Shaping a minibinder against a Stachybotrys Ecp2 domain protein

The starting design is a helical minibinder of 66 residues that sits against strands and loops of an Ecp2 effector protein domain-containing protein from Stachybotrys. Every verdict on binding here comes from scoring the interface of a predicted structure, and nothing is measured.

Target sequence: MRVSGLLAIVPLIAGVQSQGVGVGVKFEVSTNLEDCNAARPFVGWAGWYDDVDECNQLLDPVPNPRYGNAARATLVNPGWAVELFSELNCWGDSIYLDTPYACEATASGAVLHSWRLVRT

Starting binder: QFNYYDYGTTPEGIRLQLEALARRGMRDEAIKFAEKALRRAPGDPELRAFVIRTLARVLREMAEAQ

This is the structural model for those sequences.
Amino acid sequence: MRVSGLLAIVPLIAGVQSQGVGVGVKFEVSTNLEDCNAARPFVGWAGWYDDVDECNQLLDPVPNPRYGNAARATLVNPGWAVELFSELNCWGDSIYLDTPYACEATASGAVLHSWRLVRT
Amino acid sequence: QFNYYDYGTTPEGIRLQLEALARRGMRDEAIKFAEKALRRAPGDPELRAFVIRTLARVLREMAEAQ
């Protein structure tokens, strides 16, 4: 019986459940601060607890890219925040979201390309 | 047209992100993203099967592009 792949998947799933599943921050990205303040985002993400301290790429999944330099959180659990960065791999100019519905934009107008959930 | 939340939990969002990561050659990131999507959907066998199929497809396409 060769079920090695299935057995490997099962232990991984069990380990995740023991760590707790939950969302630390939900956030939305807008083209610019004006659109953010008008609640006109083009993409949203959730930073789950298991995303903590890991860099996530903010990539446009469509053929016509949509990029933005502004974002706001829509849910913030106490003790959590999200950093968004102008470069891939969490480099470059950044904004910090720790307050629901408070829009932030990069000071330079640089487009956001990555994000990271953090503990405060 | 995309203006959607929660990329890691809907079939459309998961496919789009896996394809975007694959298009940029980010194999390890694609695998990690799919593993997280599976951990977040323990009670949805259709979504889990979709994630596995989509990951396998994008990994194969990345290997063929090399």

The binder's opening loop lies along the target strand bearing Val43, Trp45 and Trp48. Its first helix covers target Leu59 and Pro61, while its second presents lysines and arginines to an acidic target loop containing Asp50, Asp51 and Glu54. Each candidate is built from, and compared with, the best design so far, called the reference. All substitutions are in the binder.

The first candidate changes arginine 24 to tyrosine and is more likely to bind, by the model. Both side chains reach from the first helix to target Leu59, and binder Met26 now also meets target Leu88. An aromatic ring may suit this nonpolar patch better than a charged group does. This candidate becomes the reference.

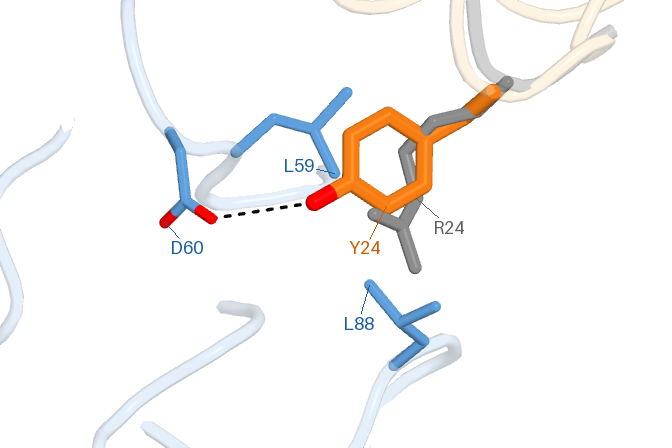
Arginine 24 (gray) to tyrosine (orange), with target Leu59, Asp60 and Leu88 in blue. These views use one predicted model apiece and draw its polar contacts as dashes; some don't hold up in repeat predictions, and the text doesn't count them.

Next come tyrosine 7 to leucine, threonine 9 to glutamate, glutamine 17 to methionine and leucine 47 to lysine, which together leave the score about level. Binder Glu9 adds a salt bridge to target Lys26, and Leu7 reaches target Pro61. Met17 trades a hydrogen bond to the backbone of target Gln57 for wider nonpolar contact, while position 47 stays off the interface. Gains and losses may cancel, and the reference stands.

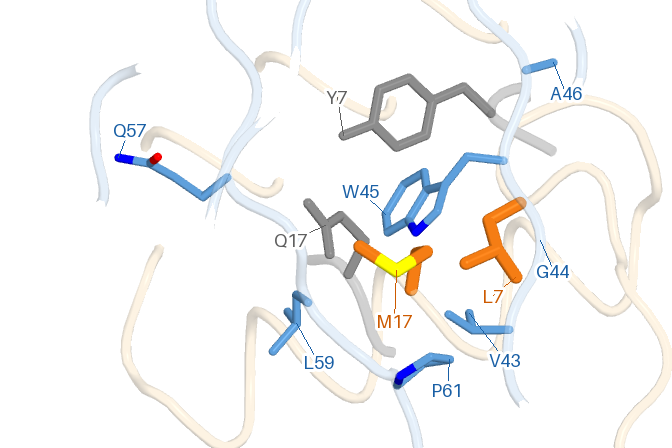
Tyrosine 7 to leucine and glutamine 17 to methionine, with target Trp45, Gln57, Leu59 and Pro61.

With phenylalanine 2 to tyrosine, the design is about as likely to bind, by the model. The old ring, in the opening loop, rests on target Pro41, whereas the new one finds no lasting partner. That contact seems dispensable, or is offset as binder Tyr4 meets target Val43. The substitution is not kept.

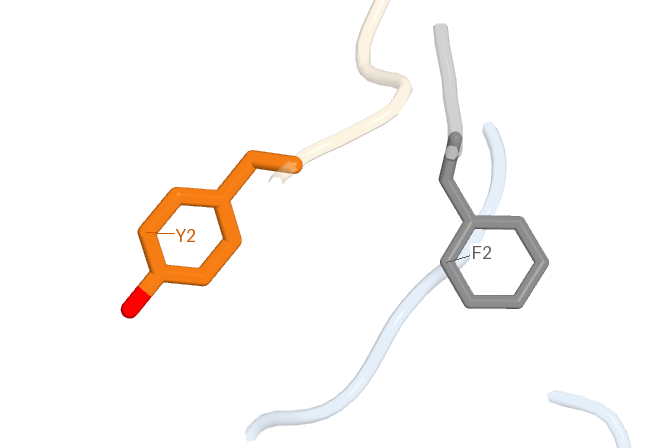
Phenylalanine 2 to tyrosine, with the old binder overlaid on the new pose and no target residue near enough to draw.

A candidate combining tyrosine 7 to phenylalanine, glutamine 17 to phenylalanine, arginine 23 to tyrosine and tyrosine 24 to arginine is inferior by the score. Phe7 touches more of the target, but position 17 loses its hydrogen bond, position 23 leaves target Val62, and binder Leu21 and Met26 part from target Gln57. Undoing the earlier gain at position 24 may contribute, though no single substitution can be blamed. All are dropped.

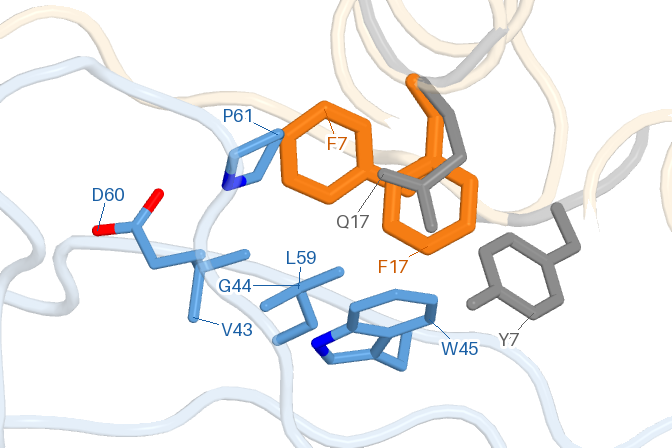
Tyrosine 7 and glutamine 17 each to phenylalanine, near target Val43, Trp45, Leu59 and Pro61, with the old binder overlaid on the new pose.

Changing arginine 40 to leucine, in the second helix, makes the design far less likely to bind, by the model. The arginine lies against target Trp48 and forms salt bridges with target Asp50 and Asp51. Leucine preserves only the tryptophan contact, which suggests that charge pairing is the valuable part. The reference keeps its arginine.

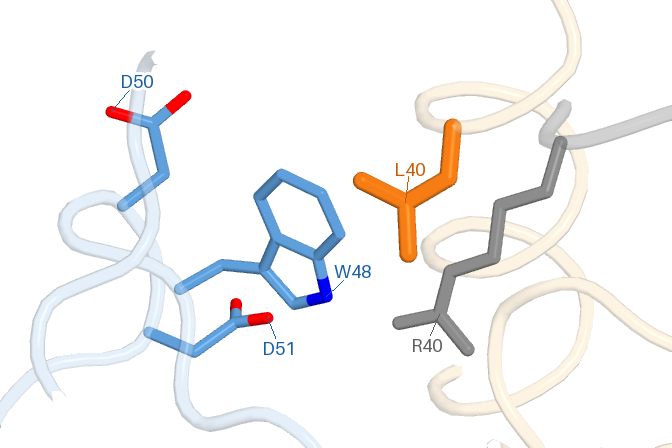
Arginine 40 to leucine, with target Trp48, Asp50 and Asp51.

Arginine 40 to isoleucine is far inferior by the score and is discarded. This branched side chain also touches target Trp48 but offers the aspartates no charge. The binder shifts, and its Lys36 and Arg39 lose salt bridges to target Asp51 and Asp50, respectively.

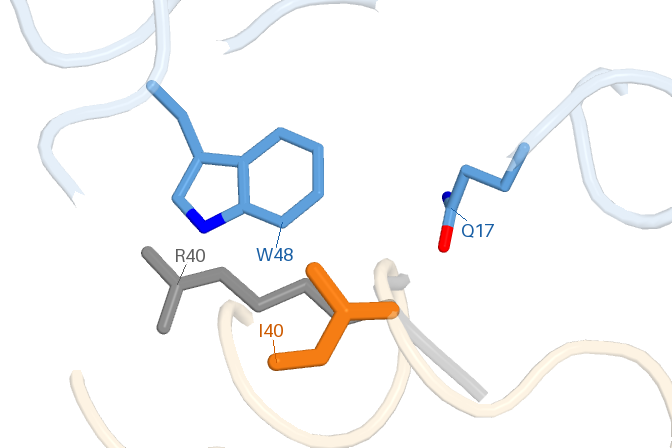
Arginine 40 to isoleucine, near target Gln17 and Trp48, with the old binder overlaid on the new pose.

When the substitution is arginine 40 to glutamate, the model rates binding as far less likely. It cannot place this binder reliably, so there are no new contacts to interpret. Repulsion from target Asp50 and Asp51 is plausible, on top of the loss of positive charge that all three replacements share. The reference is unchanged.

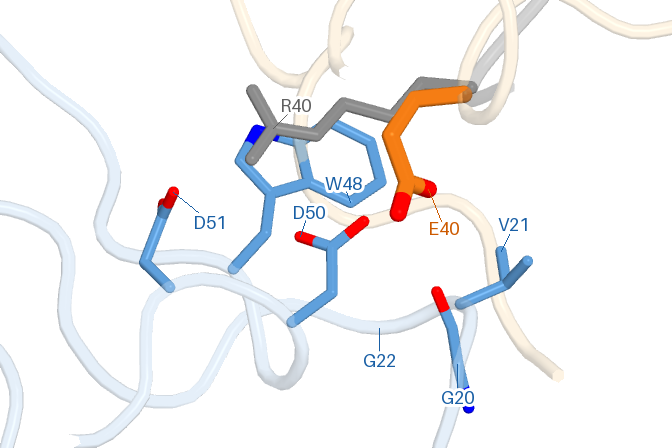
Arginine 40 to glutamate, overlaid on the earlier design's pose, with target Trp48, Asp50 and Asp51.

In the opening loop, tyrosine 5 to phenylalanine scores about the same as the reference. The tyrosine touches target Val43, and its backbone hydrogen bonds with that of target Gly44 and Trp45. Phenylalanine instead leans on target Glu28 and Gly44. The hydroxyl appears unnecessary in this setting, but removing it brings no advantage, so Tyr5 stays.

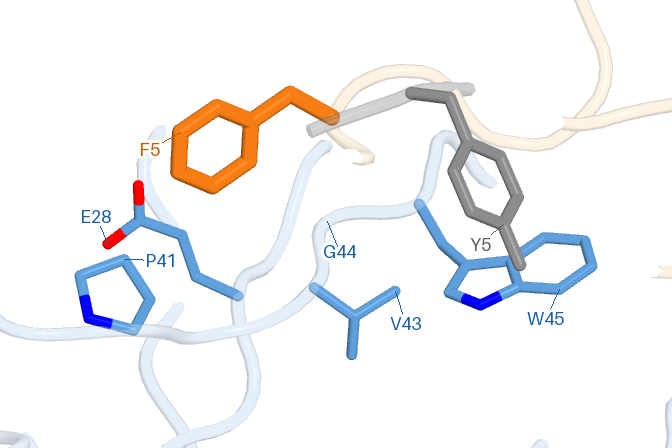
Tyrosine 5 to phenylalanine, with target Glu28, Val43, Gly44 and Trp45.

The next candidate carries phenylalanine 2 to tyrosine, tyrosine 7 to alanine, glycine 8 to serine and threonine 9 to glutamate, and it is superior by the score. The binder settles into a new position, where Ala7 and Tyr5 form backbone hydrogen bonds with target Gly44 and Phe42, respectively. Ser8, unlike the glycine, touches target Ala46 and Trp48 and hydrogen bonds to the backbone of the former. Glu9 retains the threonine's contact with target Trp48 and pairs with target Lys26.

A small residue at position 7 may let the loop lie closer along the target strand, though no candidate tests that alone. Tyr2 and Glu9 have each appeared without benefit, so the credit belongs to the combination, which becomes the reference.

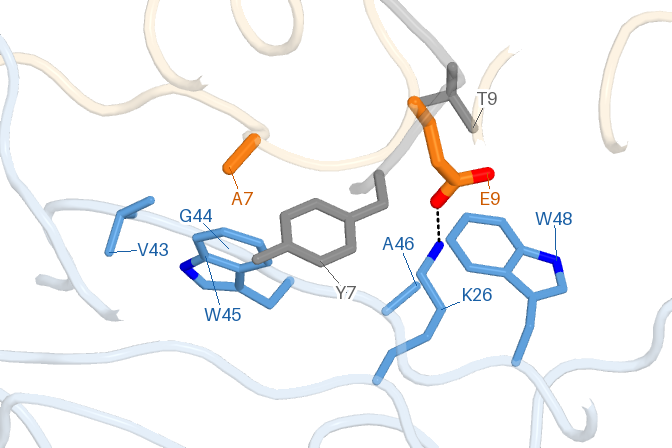
Tyrosine 7 to alanine and threonine 9 to glutamate, near target Lys26, Gly44, Trp45 and Trp48, with the old binder overlaid on the new pose.

Aspartate 6 to asparagine makes binding neither more nor less likely, by the model. Either loop residue only grazes the target around Gly44, so the charge here seems to matter little. Asp6 is retained.

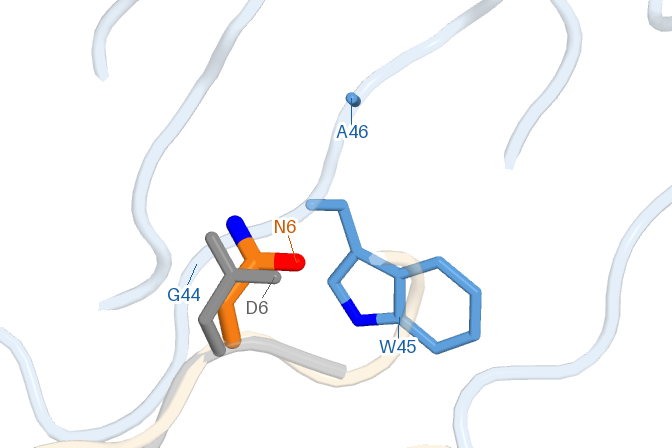
Aspartate 6 to asparagine, with target Gly44, Trp45 and Ala46.

In the first helix, glutamine 17 to leucine proves inferior by the score. Leucine still meets target Trp45 but cannot hydrogen bond to the backbone of target Gln57. The binder moves, and its Tyr5 loses the backbone pairing with target Phe42. The glutamine amide may help hold the binder in place; methionine also lacks it, but its wider contacts or accompanying substitutions could compensate. Gln17 stays.

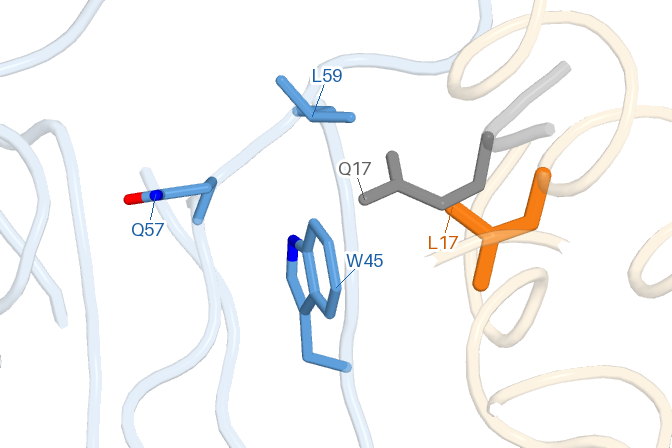
Glutamine 17 to leucine, with target Trp45, Gln57 and Leu59.

The score hardly responds to arginine 48 to tyrosine. This position is in the third helix, where neither side chain engages the target consistently. A few contacts change elsewhere, and the reference remains as it is.

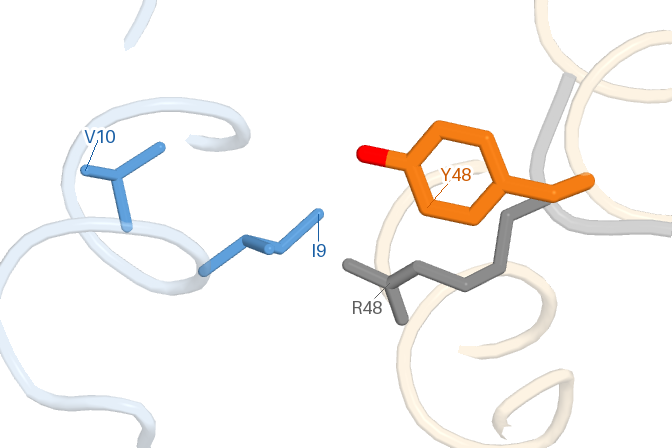
Arginine 48 to tyrosine, with target Ile9 and Val10.

Arginine 23 to tyrosine, now on its own, gives a design more likely to bind, by the model. The arginine, in the first helix, touches target Pro61 and hydrogen bonds to its backbone. The tyrosine rests instead on target Val62, joined by binder Tyr24, while binder Lys36 and Arg39 gain polar contacts with target Asn56 and Asp51, respectively. The earlier combination containing this substitution gave no sign of its value. This candidate is the new reference.

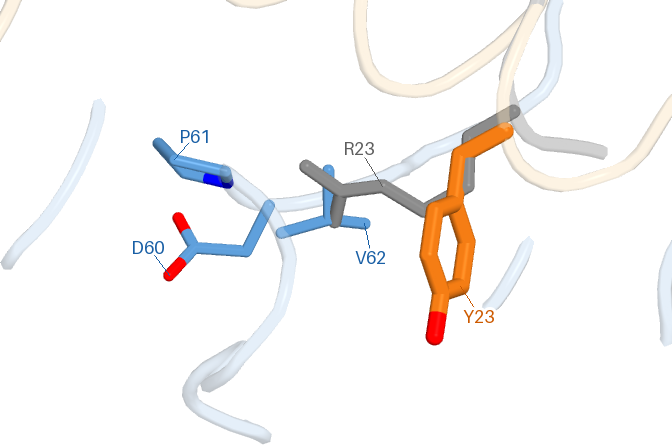
Arginine 23 to tyrosine, with target Asp60, Pro61 and Val62.

Tyrosine 23 to alanine comes out about equal by the score. Even a methyl group reaches target Val62, so the preceding gain may owe more to removing arginine than to adding a ring. New contacts between binder Tyr2 and target Arg40 and Pro41 could also mask a loss. The reference keeps Tyr23.

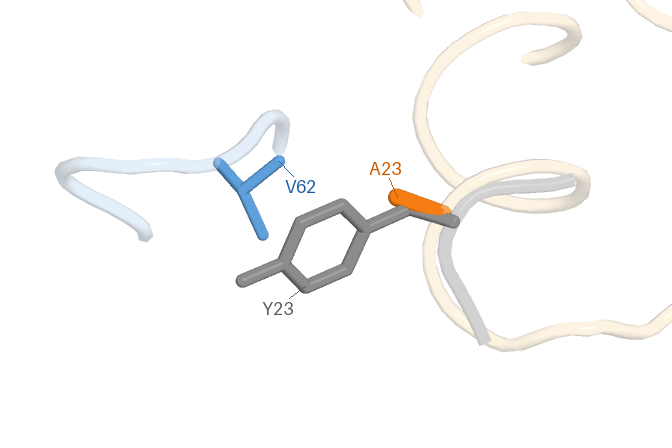
Tyrosine 23 to alanine, with target Val62.

Together, tyrosine 4 to leucine, glutamine 17 to asparagine, arginine 39 to glutamine and arginine 40 to methionine leave the design far less likely to bind, by the model. No dependable arrangement of the complex emerges. In the reference, Tyr4 spans target Pro41 through Gly44, Gln17 now bonds to the backbone of target Leu59, and both arginines pair with target Asp50 and Asp51. Losing binder Arg40 could be enough, given the single substitutions there, but the others may add to the damage. None is kept.

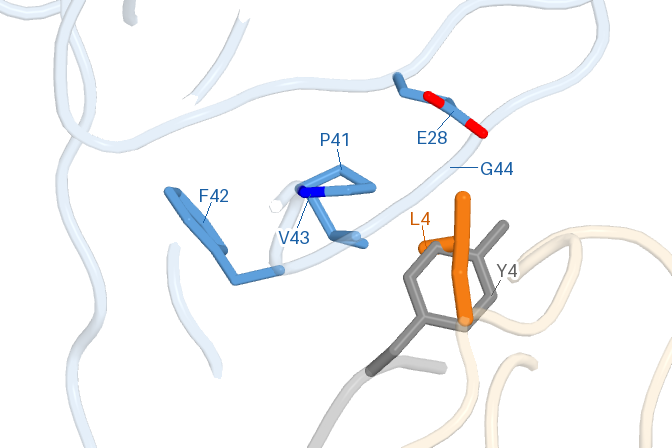
Tyrosine 4 to leucine, with target Pro41, Phe42, Val43 and Gly44.

A candidate with leucine 16 to alanine, leucine 21 to methionine, glutamate 29 to histidine and arginine 39 to lysine is far inferior by the score. In the first helix, Ala16 still touches target Pro61, and Met21 keeps target Leu59 while leaving target Gln57. In the second, His29 hydrogen bonds to that glutamine, and Lys39 preserves the salt bridges to the target aspartates. These contacts do not explain so large a drop, and the set is discarded.

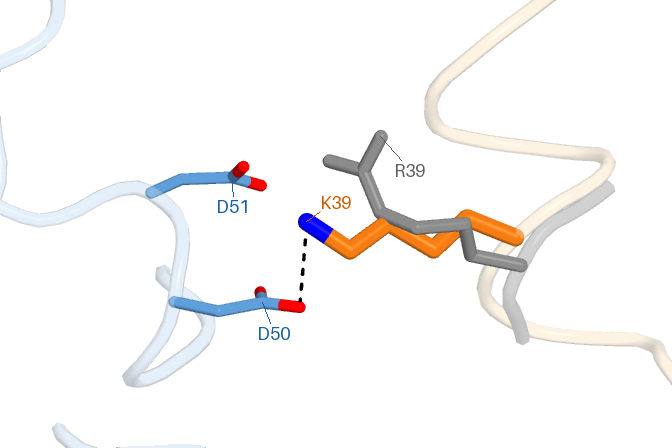
Arginine 39 to lysine, with target Asp50 and Asp51.

The best design overall therefore carries Tyr2, Ala7, Ser8, Glu9, Tyr23 and Tyr24. By the model, it is far more likely to bind than the starting design, and its interface is predicted with confidence.

Final binder: QYNYYDASETPEGIRLQLEALAYYGMRDEAIKFAEKALRRAPGDPELRAFVIRTLARVLREMAEAQ

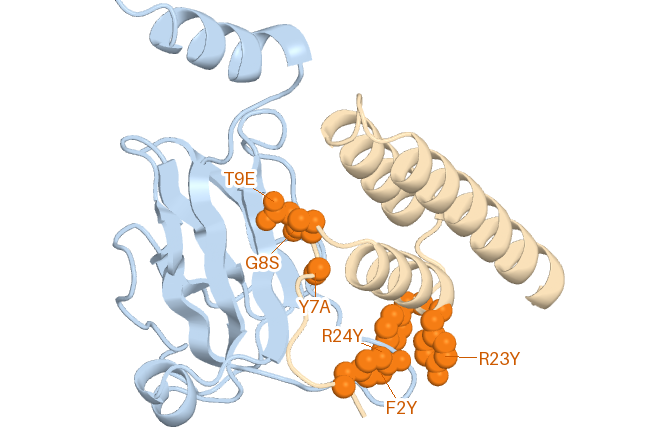
The whole final complex, with the target pale blue, the binder pale orange and the side chains that differ from the start as orange spheres.

The predictions favor, most clearly, positive charge facing target Asp50, Asp51 and Glu54. Binder Lys36, Arg39 and Arg40 supply it, and Arg40 also lies against target Trp48. Nonpolar or acidic replacements at position 40 are the clearest thing to avoid.

Along the target strand from Phe42 to Trp48, the predictions favor a loop that pairs backbone to backbone. In the binder this means aromatic residues at positions 4 and 5 and, as a set, small residues at 7 and 8 with a glutamate at 9 facing target Lys26. Binder positions 6 and 48 appear tolerant.

Around target Trp45, Leu59, Pro61 and Val62, the favored surface is largely nonpolar, retaining binder Leu16, Leu21 and Phe33, although none is tested alone. Here the predictions prefer a glutamine that can reach the target backbone over leucine at position 17, tyrosine at 24, and an uncharged residue such as tyrosine or alanine at 23, with arginine best avoided at both 23 and 24.